# Fitting a Nanobody to the Txe Toxin, Swap by Swap

How does a small protein hold on to a surface that is greasy in one place and charged in the next? That was the problem posed by Txe, a bacterial plasmid-encoded toxin and the target of this talk. The chosen site mixes helices, strands and loops. Aromatic rings and aliphatic side chains sit close to lysines and a glutamate, and strand backbone is open to hydrogen bonding. A binder must bury grease against grease without stranding a charge.

The target sequence: MIEIFWGDYFKKRYKKWFQKNQNLANIFEMRVTEFSTNPFNPVLKTHSLSGRLSGCWAFRINYKFRIIFRFLDENKTKVQLIDIGSHGEVY

The binder was a nanobody, a single antibody domain that makes contact mainly through its three CDR loops. The starting sequence: QVQLAESGGGLVQAGGSLRLSCAASGRISSLSTMGWFRQAPGKERDFVAGIDLAIDFTYYADSVKGRFTITRDNYKNTLYLQMDSLKPEDTAVYYCKGGNLGIGGSPVYQVWGQGTLVTVSS

This is the structural model for those sequences.
């Protein structure tokens, strides 16, 4: 199990995203739960990012939406959620 | 730990109403999500209604919109489901669910109540 931290920016982005995508609430909950159990579960398609997002990672909620995060420790047991949205909205 | 206990189920005629309650106890300040699910015989557990406590937002399955209302009493730490215009298809065991998805430094967790039976006769 990993520790997940929501920053204020992520909470703001989550609120906007959720108001438009409430039909995905159960999928979101499932993906965050899977992520907390194993951040590298294959269903999540977790991968590192480059460029302006170097040092960050992403995992999928579904085919359209992803969450951007970073690891807070060397052993990858703690993460901070950064952003949520579609490919064009978060990259 | 958080414990959830449902009540208010029973037998009701089609077109009638019931109000379900879900009392939360224990470390209730850690709850960031709550909701109702239902399971009819031989079927999977389906989402009914939810509330995201972090953003104060309620949401519903299409099959219950306009008939069911989810509310919460913070003083009593109780979640309610008001069910109006009930149909035989609403017959199921209704489950309360709560949890946290990592908000406010809380661990990610989910917890279920034991369920309350609702039977809607035609």

Residues are numbered sequentially along each chain. The structures and binding outcomes here were all computed by a structure prediction model, not measured. Each mutant was built on the best design so far and compared with it.

At the start, CDR2 of the nanobody lay over the toxin's Tyr14, Lys15 and Phe18. CDR3 reached toward the toxin's Trp6, Phe28 and Glu29, with binder Lys97 in a salt bridge to that glutamate.

## Ile103 to Val, Pro107 to Phe, Val108 to Ala

All three swaps were in CDR3. Ile103 rested on the toxin's Trp6, Pro107 had no steady contact, and Val108 touched Ile4 and Ser36.

This mutant ranked higher than the start and was carried forward. Val103 stayed on Trp6, Phe107 covered Met1, Ile2 and Glu3, and Ala108 met Val32 while its backbone hydrogen-bonded to Ser36. Binder Ser106 also gained a backbone-to-backbone hydrogen bond with Ile4. The new contact surface from Phe107 may have helped, but the three swaps cannot be separated.

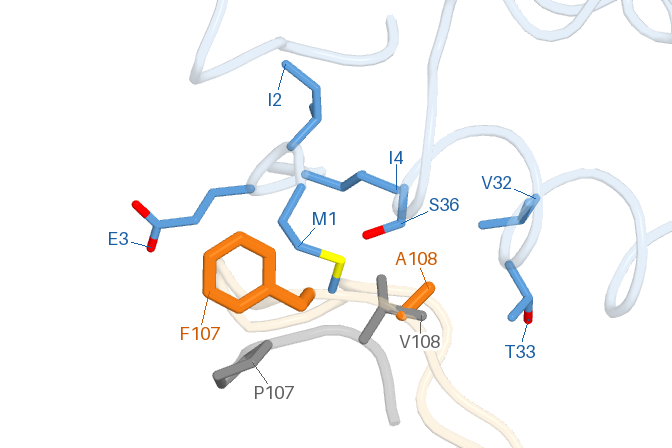
Pro107 to Phe and Val108 to Ala, with the old side chains in gray, the new ones in orange, and the toxin's Met1, Ile2, Glu3, Ile4, Val32, Thr33 and Ser36 in blue. Throughout, dashed lines are the polar contacts of just the one model drawn; the discussion ignores those that don't recur across predictions.

## Asp52 to Asn

Asp52, in CDR2, hydrogen-bonded to the toxin's Tyr14 and lay against its ring. The swap kept the size and removed the negative charge.

It was predicted to be advantageous, and Asn52 joined the best design so far. The hydrogen bond to Tyr14 survived, and Asn52 also touched Phe18. A neutral amide probably sits more easily than a carboxylate beside these aromatic rings.

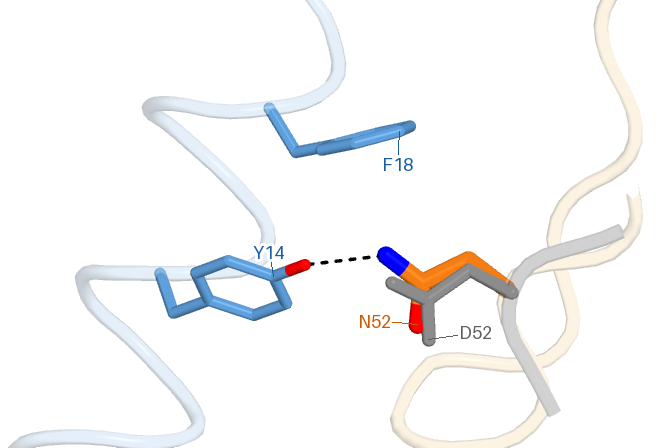
Close-up of Asp52 to Asn with the toxin's Tyr14 and Phe18.

## Ala54 to Val

Ala54, also in CDR2, only grazed the toxin's Trp6 and Tyr14.

With valine there, the mutant was a better predicted binder and became the new reference. Val54 rested on Lys11 and Tyr14. The likely reason is size: a larger aliphatic side chain can bury more surface than a methyl group.

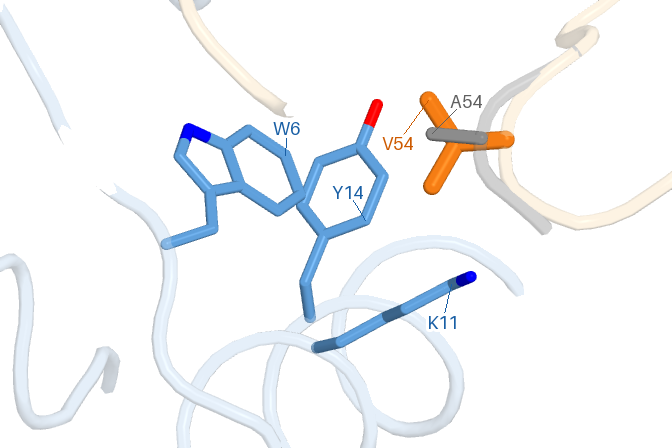
Close-up of Ala54 to Val with the toxin's Trp6, Lys11 and Tyr14.

## Thr33 to Ile, Gly102 to Asp, Gln110 to Asn

Binder Thr33, in CDR1, hydrogen-bonded to the toxin's Glu29. Gly102, in CDR3, skimmed Ile4, Phe5 and Trp6. Gln110 hydrogen-bonded to the backbone of Glu29 and to the toxin's Thr33.

By the score this mutant was far inferior, and it was dropped. Ile33 still touched Glu29 but lost the hydrogen bond, Asp102 was left with a faint contact to Ile4, and Asn110 lost both of its hydrogen bonds. A charge placed beside Ile4 is one plausible culprit, though the blame is shared among three swaps.

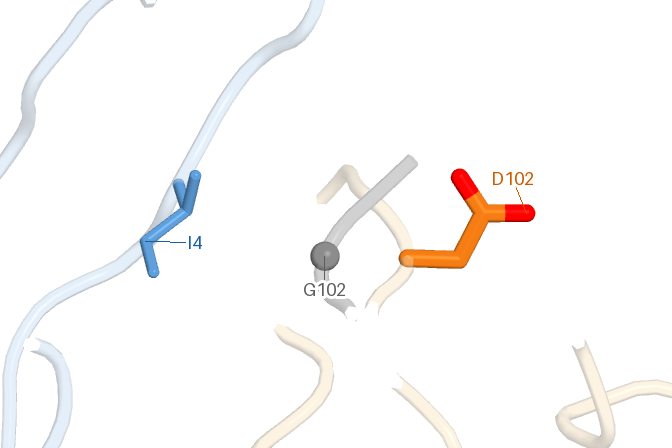
Close-up of Gly102 to Asp with the toxin's Ile4.

## Val54 to Ile, Phe57 to Arg, Val103 to Ala

Val54 lay on the toxin's Lys11 and Tyr14. Phe57, in CDR2, covered Phe18 and Gln22, and Val103 sat against Trp6.

The combination was predicted to be severely damaging, so the best design so far stood. The nanobody settled on the toxin in a different way. Ile54 reached Trp6, Lys11 and Tyr14, Arg57 turned to Ala25 and Asn26, and Ala103 had no steady contact. Replacing a greasy ring with a charged chain may have hurt, but this mutant alone cannot show which swap mattered.

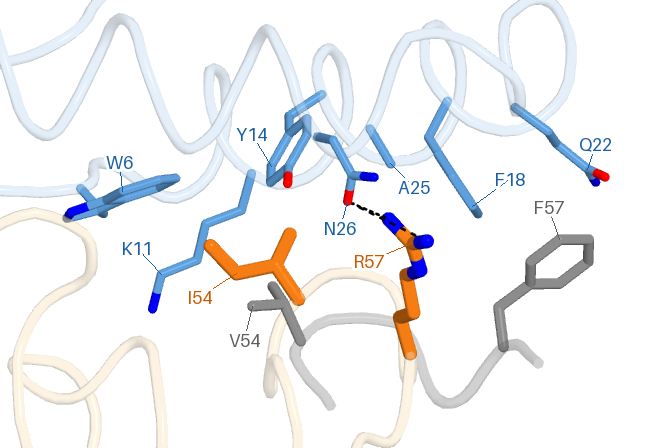
Close-up of Val54 to Ile and Phe57 to Arg with the toxin's Trp6, Lys11, Tyr14, Phe18, Gln22, Ala25 and Asn26.

## Phe57 to Arg

Here the arginine was tried alone, in place of the Phe57 that covered the toxin's Phe18 and Gln22.

It ranked far lower and was not kept. Arg57 touched Ala25 and hydrogen-bonded to Asn26, but the whole nanobody shifted. Binder Thr33 lost its contacts with Glu29, and Phe37 lost Asn26. Arginine's charge probably suits the ground beside Phe18 badly. This swap was enough by itself for a large predicted loss.

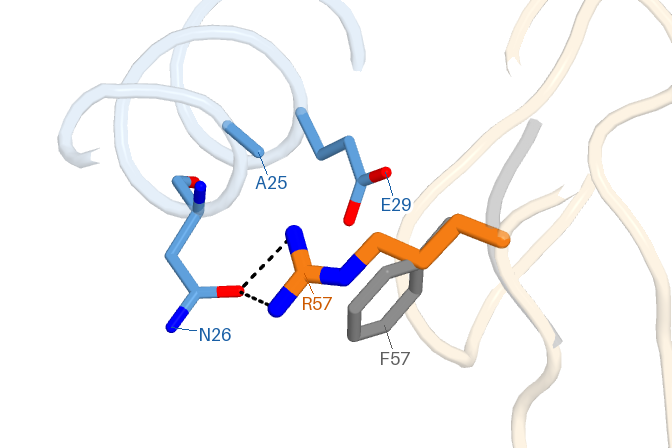
Close-up of Phe57 to Arg, with the old binder laid onto the new placement, and the toxin's Ala25, Asn26 and Glu29.

## Ile55 to Tyr

Ile55, in CDR2, touched the toxin's Tyr14, Lys15 and Phe18.

Tyrosine made a poorer predicted binder, and Ile55 stayed. Tyr55 met Lys11 and Tyr14 but gave up Lys15 and Phe18. Its neighbours suffered too: Asn52 came off Tyr14, and Val54 came off both Lys11 and Tyr14. The bulkier ring probably crowded a spot that isoleucine had filled well.

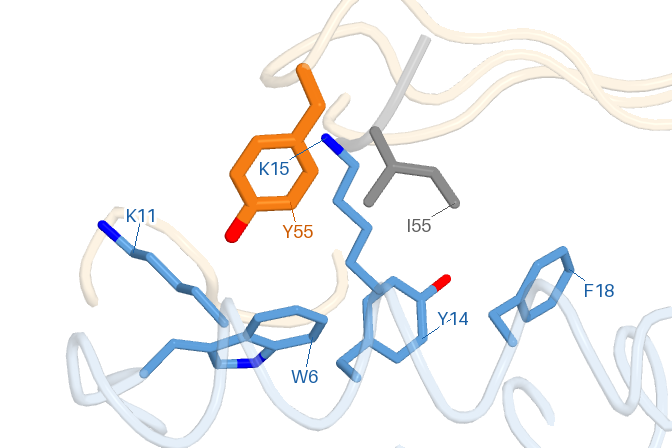
Close-up of Ile55 to Tyr with the toxin's Trp6, Lys11, Tyr14, Lys15 and Phe18.

## Phe107 to Tyr

Phe107 covered the toxin's Met1, Ile2 and Glu3. The swap added one hydroxyl group to the ring.

It was predicted to be harmless, neither gain nor loss, so the best design so far kept Phe107. Tyr107 touched the same three residues. The hydroxyl found no new partner, which fits the flat result.

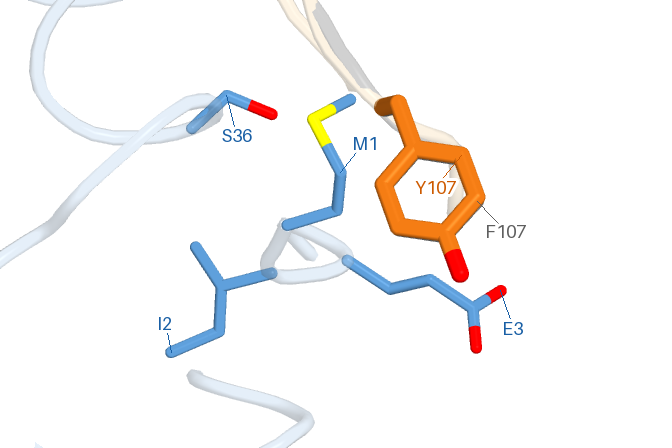
Close-up of Phe107 to Tyr with the toxin's Met1, Ile2, Glu3 and Ser36.

## Gly99 to Val

Gly99, in CDR3, had no steady contact with the toxin.

The valine mutant was superior by the score and was carried forward. Val99 lay against Glu29. Nearby, binder Lys97 gained a hydrogen bond to Asn26, Leu101 touched Trp6, and Ala108 reached the toxin's Thr33, while binder Thr33 kept only its hydrogen bond to Glu29. Valine probably helped by putting a side chain where glycine has none.

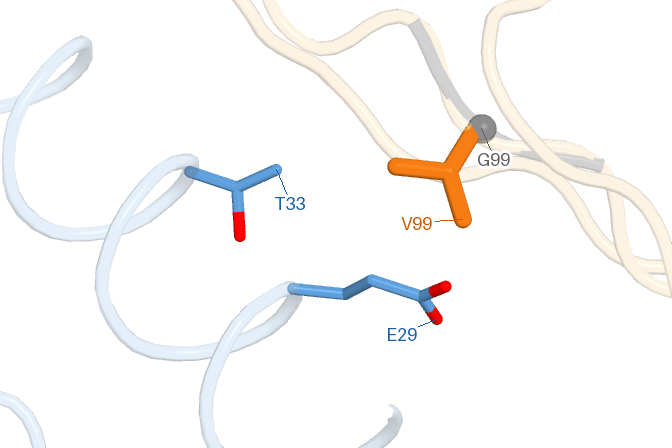
Close-up of Gly99 to Val with the toxin's Glu29 and Thr33.

## Gly102 to Phe

Gly102 made only faint contact with the toxin's Ile4, Phe5 and Trp6.

Phenylalanine was predicted to be very harmful, and the glycine was retained. For all its size, Phe102 made just slight contact with Ile4 and Trp6, and Gln110 no longer rested on the toxin's Thr33. The contacts explain little of so large a drop; lack of room for a big ring is a reasonable guess.

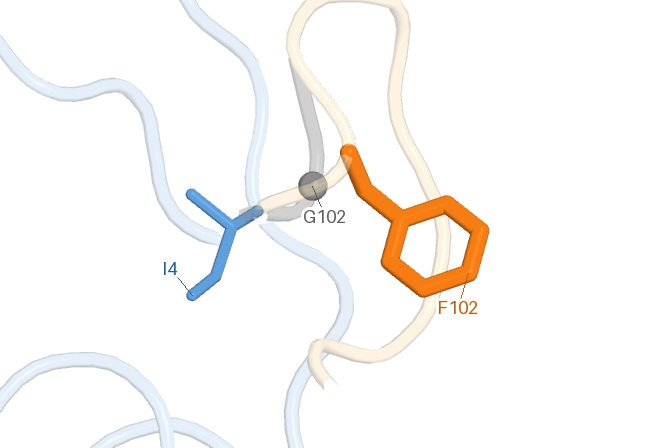
Close-up of Gly102 to Phe with the toxin's Ile4.

## Tyr109 to Asp

Tyr109, near the end of CDR3, just brushed the toxin's Thr33.

Exchanging this ring for a negative charge was predicted to be tolerated, with a ranking about level, and the best design so far was unchanged. Asp109 brushed the same threonine, and Ala108 lost its contact there. A side chain this marginal to the interface probably has little influence.

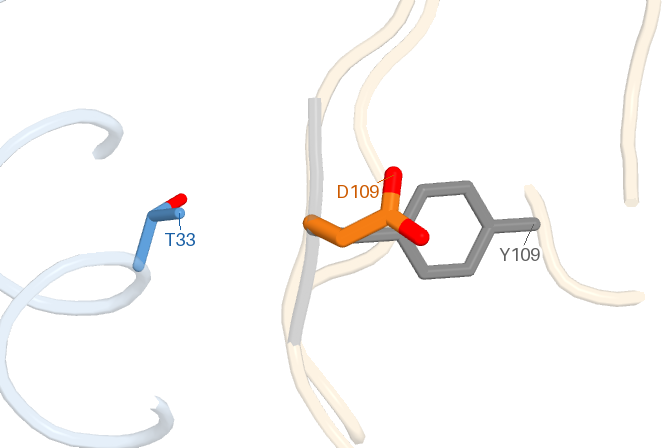
Close-up of Tyr109 to Asp with the toxin's Thr33.

## Val54 to Phe, Leu101 to Gln, Gly102 to Thr

Val54 now touched the toxin's Trp6, Lys11 and Tyr14. Leu101, in CDR3, lay among Trp6, Phe28, Glu29 and Val32, and its backbone hydrogen-bonded to Trp6. Gly102 had its usual light contacts.

This mutant ranked far lower and was rejected. Phe54 added Lys15, and Thr102 touched Ile4 and hydrogen-bonded to Trp6. Gln101 kept the backbone hydrogen bond but no longer covered Trp6 or Val32. A polar side chain probably fits poorly in that greasy setting, though the loss cannot be pinned on one swap.

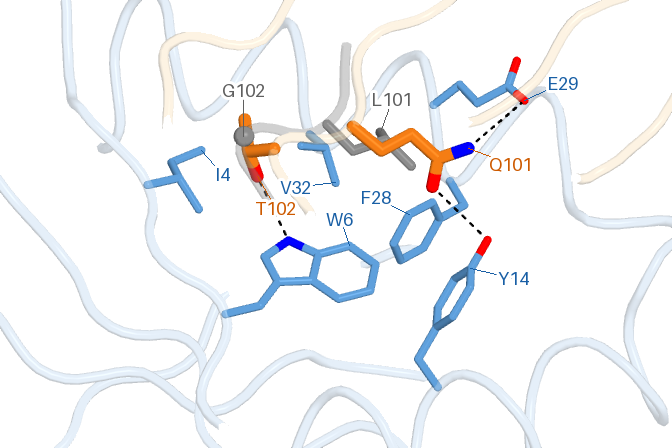
Close-up of Leu101 to Gln and Gly102 to Thr with the toxin's Ile4, Trp6, Tyr14, Phe28, Glu29 and Val32.

## Phe57 to Val

Phe57 still covered the toxin's Phe18 and Gln22.

The smaller valine was predicted to be neither helpful nor harmful, and Phe57 stayed. Val57 kept Phe18 and lost Gln22, while Asn52 no longer lay against Tyr14. Greasy contact with Phe18 may be what counts most here.

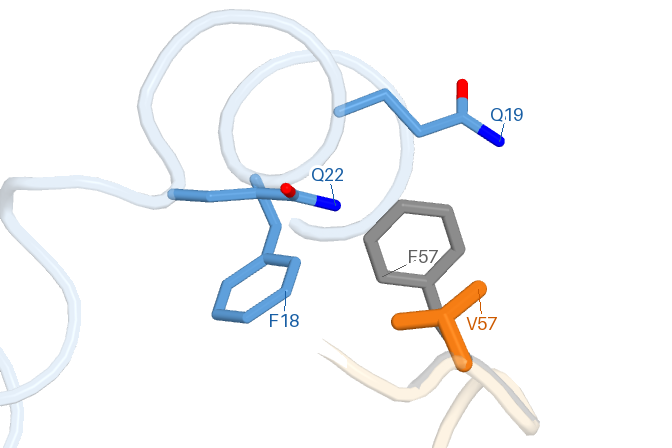
Close-up of Phe57 to Val with the toxin's Phe18, Gln19 and Gln22.

## Thr33 to Val, Tyr109 to Trp, Gln110 to Ala

Binder Thr33 hydrogen-bonded to Glu29, Tyr109 brushed the toxin's Thr33, and Gln110 hydrogen-bonded to both that threonine and the backbone of Glu29.

The triple mutant matched the best design so far without replacing it. Val33 and Ala110 kept only light contacts, Trp109 was no closer than tyrosine had been, and Lys97 lost its hydrogen bond to Asn26. These polar links at the edge probably add little, since several vanished together at no predicted cost.

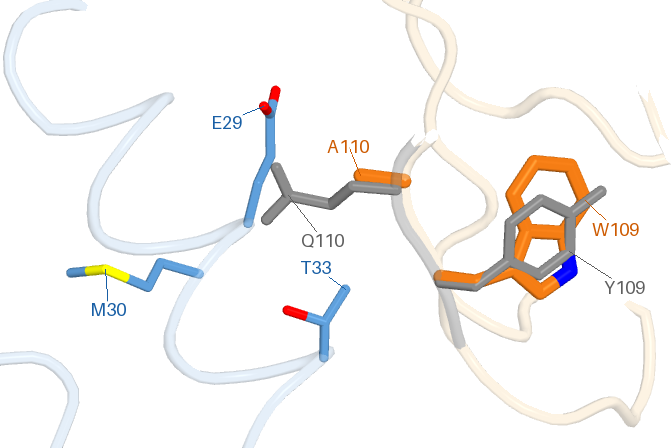
Close-up of Tyr109 to Trp and Gln110 to Ala with the toxin's Glu29, Met30 and Thr33.

## Thr33 to Val

This mutant carried the CDR1 swap alone, removing the hydroxyl that hydrogen-bonded to Glu29.

The ranking was again about even, and Thr33 remained. Val33 only skimmed Glu29, and Lys97 lost its hydrogen bond to Asn26. Glu29 still had its salt bridge with Lys97, which may be why the lost hydrogen bond went unnoticed.

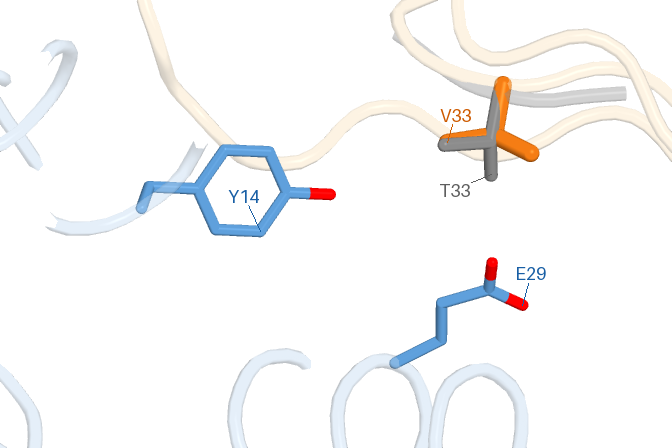
Close-up of Thr33 to Val with the toxin's Tyr14 and Glu29.

## Leu101 to Phe

Leu101 lay among Trp6, Phe28, Glu29 and Val32, with its backbone hydrogen-bonded to Trp6.

Phenylalanine was inferior by the score and was not adopted. Phe101 touched the same four residues, but the backbone hydrogen bond disappeared and Ala108 lost the toxin's Thr33. The larger ring probably disturbed the loop's fit.

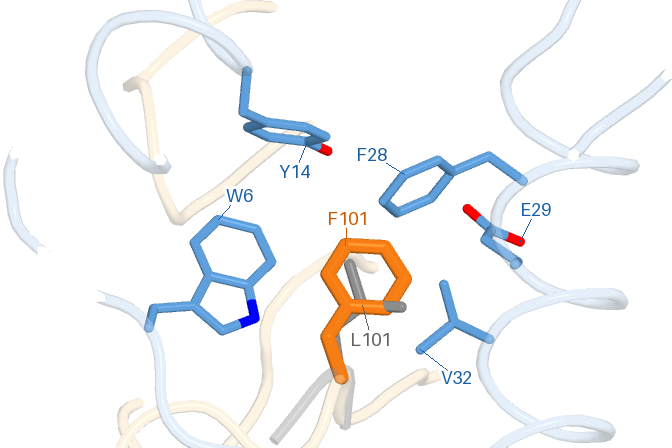
Close-up of Leu101 to Phe with the toxin's Trp6, Tyr14, Phe28, Glu29 and Val32.

## Phe57 to Leu

Leucine took the place of the ring over Phe18 and Gln22.

It was predicted to be tolerated, with no real change in rank, so Phe57 stayed. Leu57 kept Phe18 and lost Gln22. An aliphatic side chain seems able to do this job as well as an aromatic one.

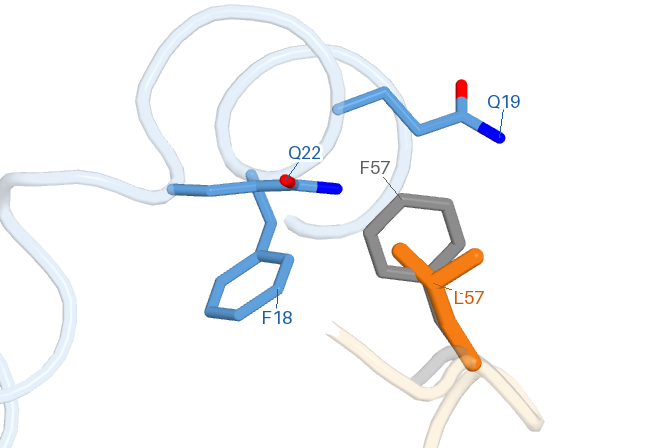
Close-up of Phe57 to Leu with the toxin's Phe18, Gln19 and Gln22.

## Phe107 to Asn

Phe107 lay over Met1, Ile2 and Glu3. Asparagine is smaller and polar.

The two ranked about equally, and Phe107 was kept. Asn107 touched Met1 and hydrogen-bonded to the backbone of Ile2. That bond may have made up for the lost greasy surface.

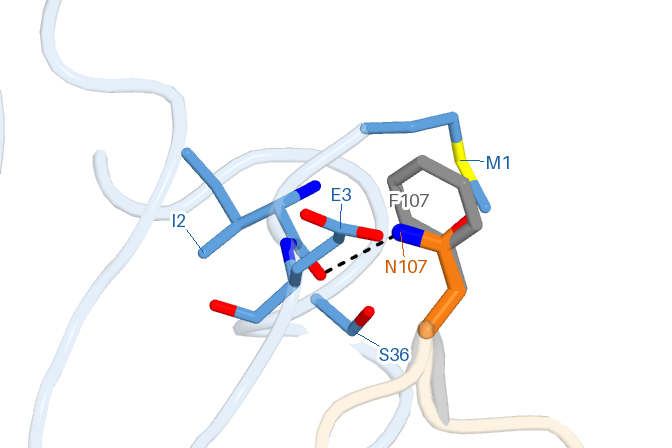
Close-up of Phe107 to Asn with the toxin's Met1, Ile2, Glu3 and Ser36.

## Phe57 to Tyr, Gly102 to Ser, Ala108 to His

Phe57 covered Phe18 and Gln22, Gly102 skimmed the Ile4 strand, and Ala108 touched Val32 and the toxin's Thr33, with its backbone hydrogen-bonded to Ser36.

This mutant was a far poorer predicted binder and was discarded. Tyr57 kept both partners, Ser102 touched Ile4, and His108 hydrogen-bonded to the toxin's Thr33 but lost the backbone bond to Ser36. Val54 came off Lys11, and Ile55 came off Tyr14. The added bulk at 102 and 108 may have disturbed the fit, but the swaps were not separated.

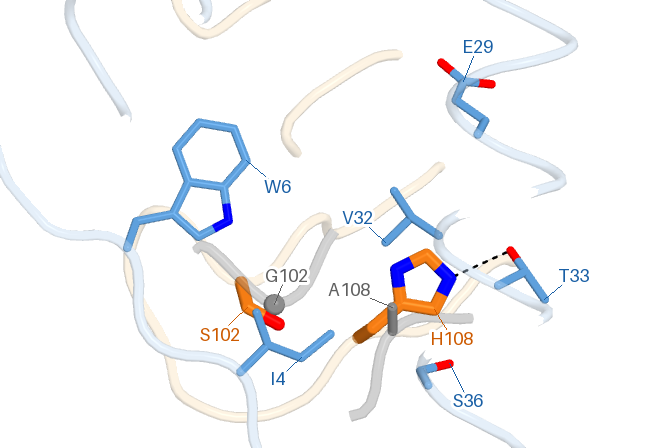
Close-up of Gly102 to Ser and Ala108 to His with the toxin's Ile4, Trp6, Glu29, Val32, Thr33 and Ser36.

## The best design overall

The best design overall was the Gly99 to Val mutant, which also carried Asn52, Val54, Val103, Phe107 and Ala108. It ranked far higher than the start, and its modelled interface was confident.

The final sequence: QVQLAESGGGLVQAGGSLRLSCAASGRISSLSTMGWFRQAPGKERDFVAGINLVIDFTYYADSVKGRFTITRDNYKNTLYLQMDSLKPEDTAVYYCKGVNLGVGGSFAYQVWGQGTLVTVSS

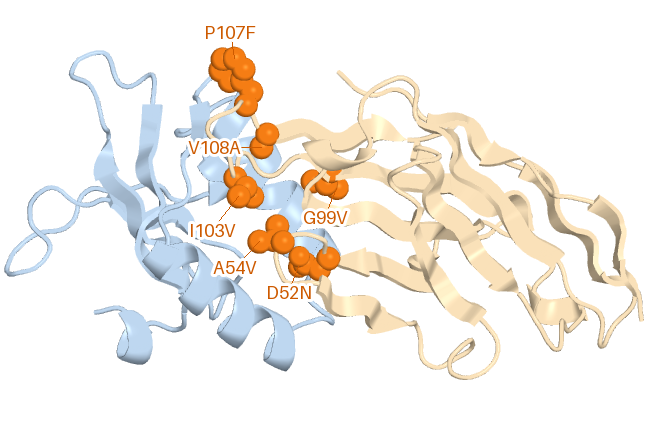
The whole final complex, with the toxin in pale blue, the nanobody in pale orange, and the side chains that differ from the start as orange spheres.

## What this target wants from a binder

The predictions favor a greasy core with a few well-placed polar contacts. In CDR2, position 57 wants an uncharged, greasy side chain over the toxin's Phe18: phenylalanine, leucine and valine ranked alike, while arginine alone was very costly. Position 55 favors isoleucine over tyrosine, position 54 valine over alanine, and position 52 asparagine over aspartate.

In CDR3, leucine suits position 101. Phenylalanine there ranked lower, and glutamine appeared only in a losing combination. Valine at 99 adds useful contact with Glu29. Position 102 is best left as glycine: phenylalanine alone was very harmful, and aspartate, threonine and serine each appeared in mutants that fell far, though always with other swaps. Lys97, in its salt bridge with Glu29, was never varied, but its charge pairing is sensible to keep.

Other positions give more freedom. Phenylalanine, tyrosine and asparagine ranked alike at 107, valine could replace Thr33, and position 109 accepted aspartate. Alanine at 110 was tolerated within a triple mutant. The benefit of Val103, Phe107 and Ala108 was seen only for the three together.

So the advice the predictions favor is to fill the greasy spots with side chains of modest size, keep charge away from Phe18, leave Gly102 bare, and spend less effort on polar contacts at the edge.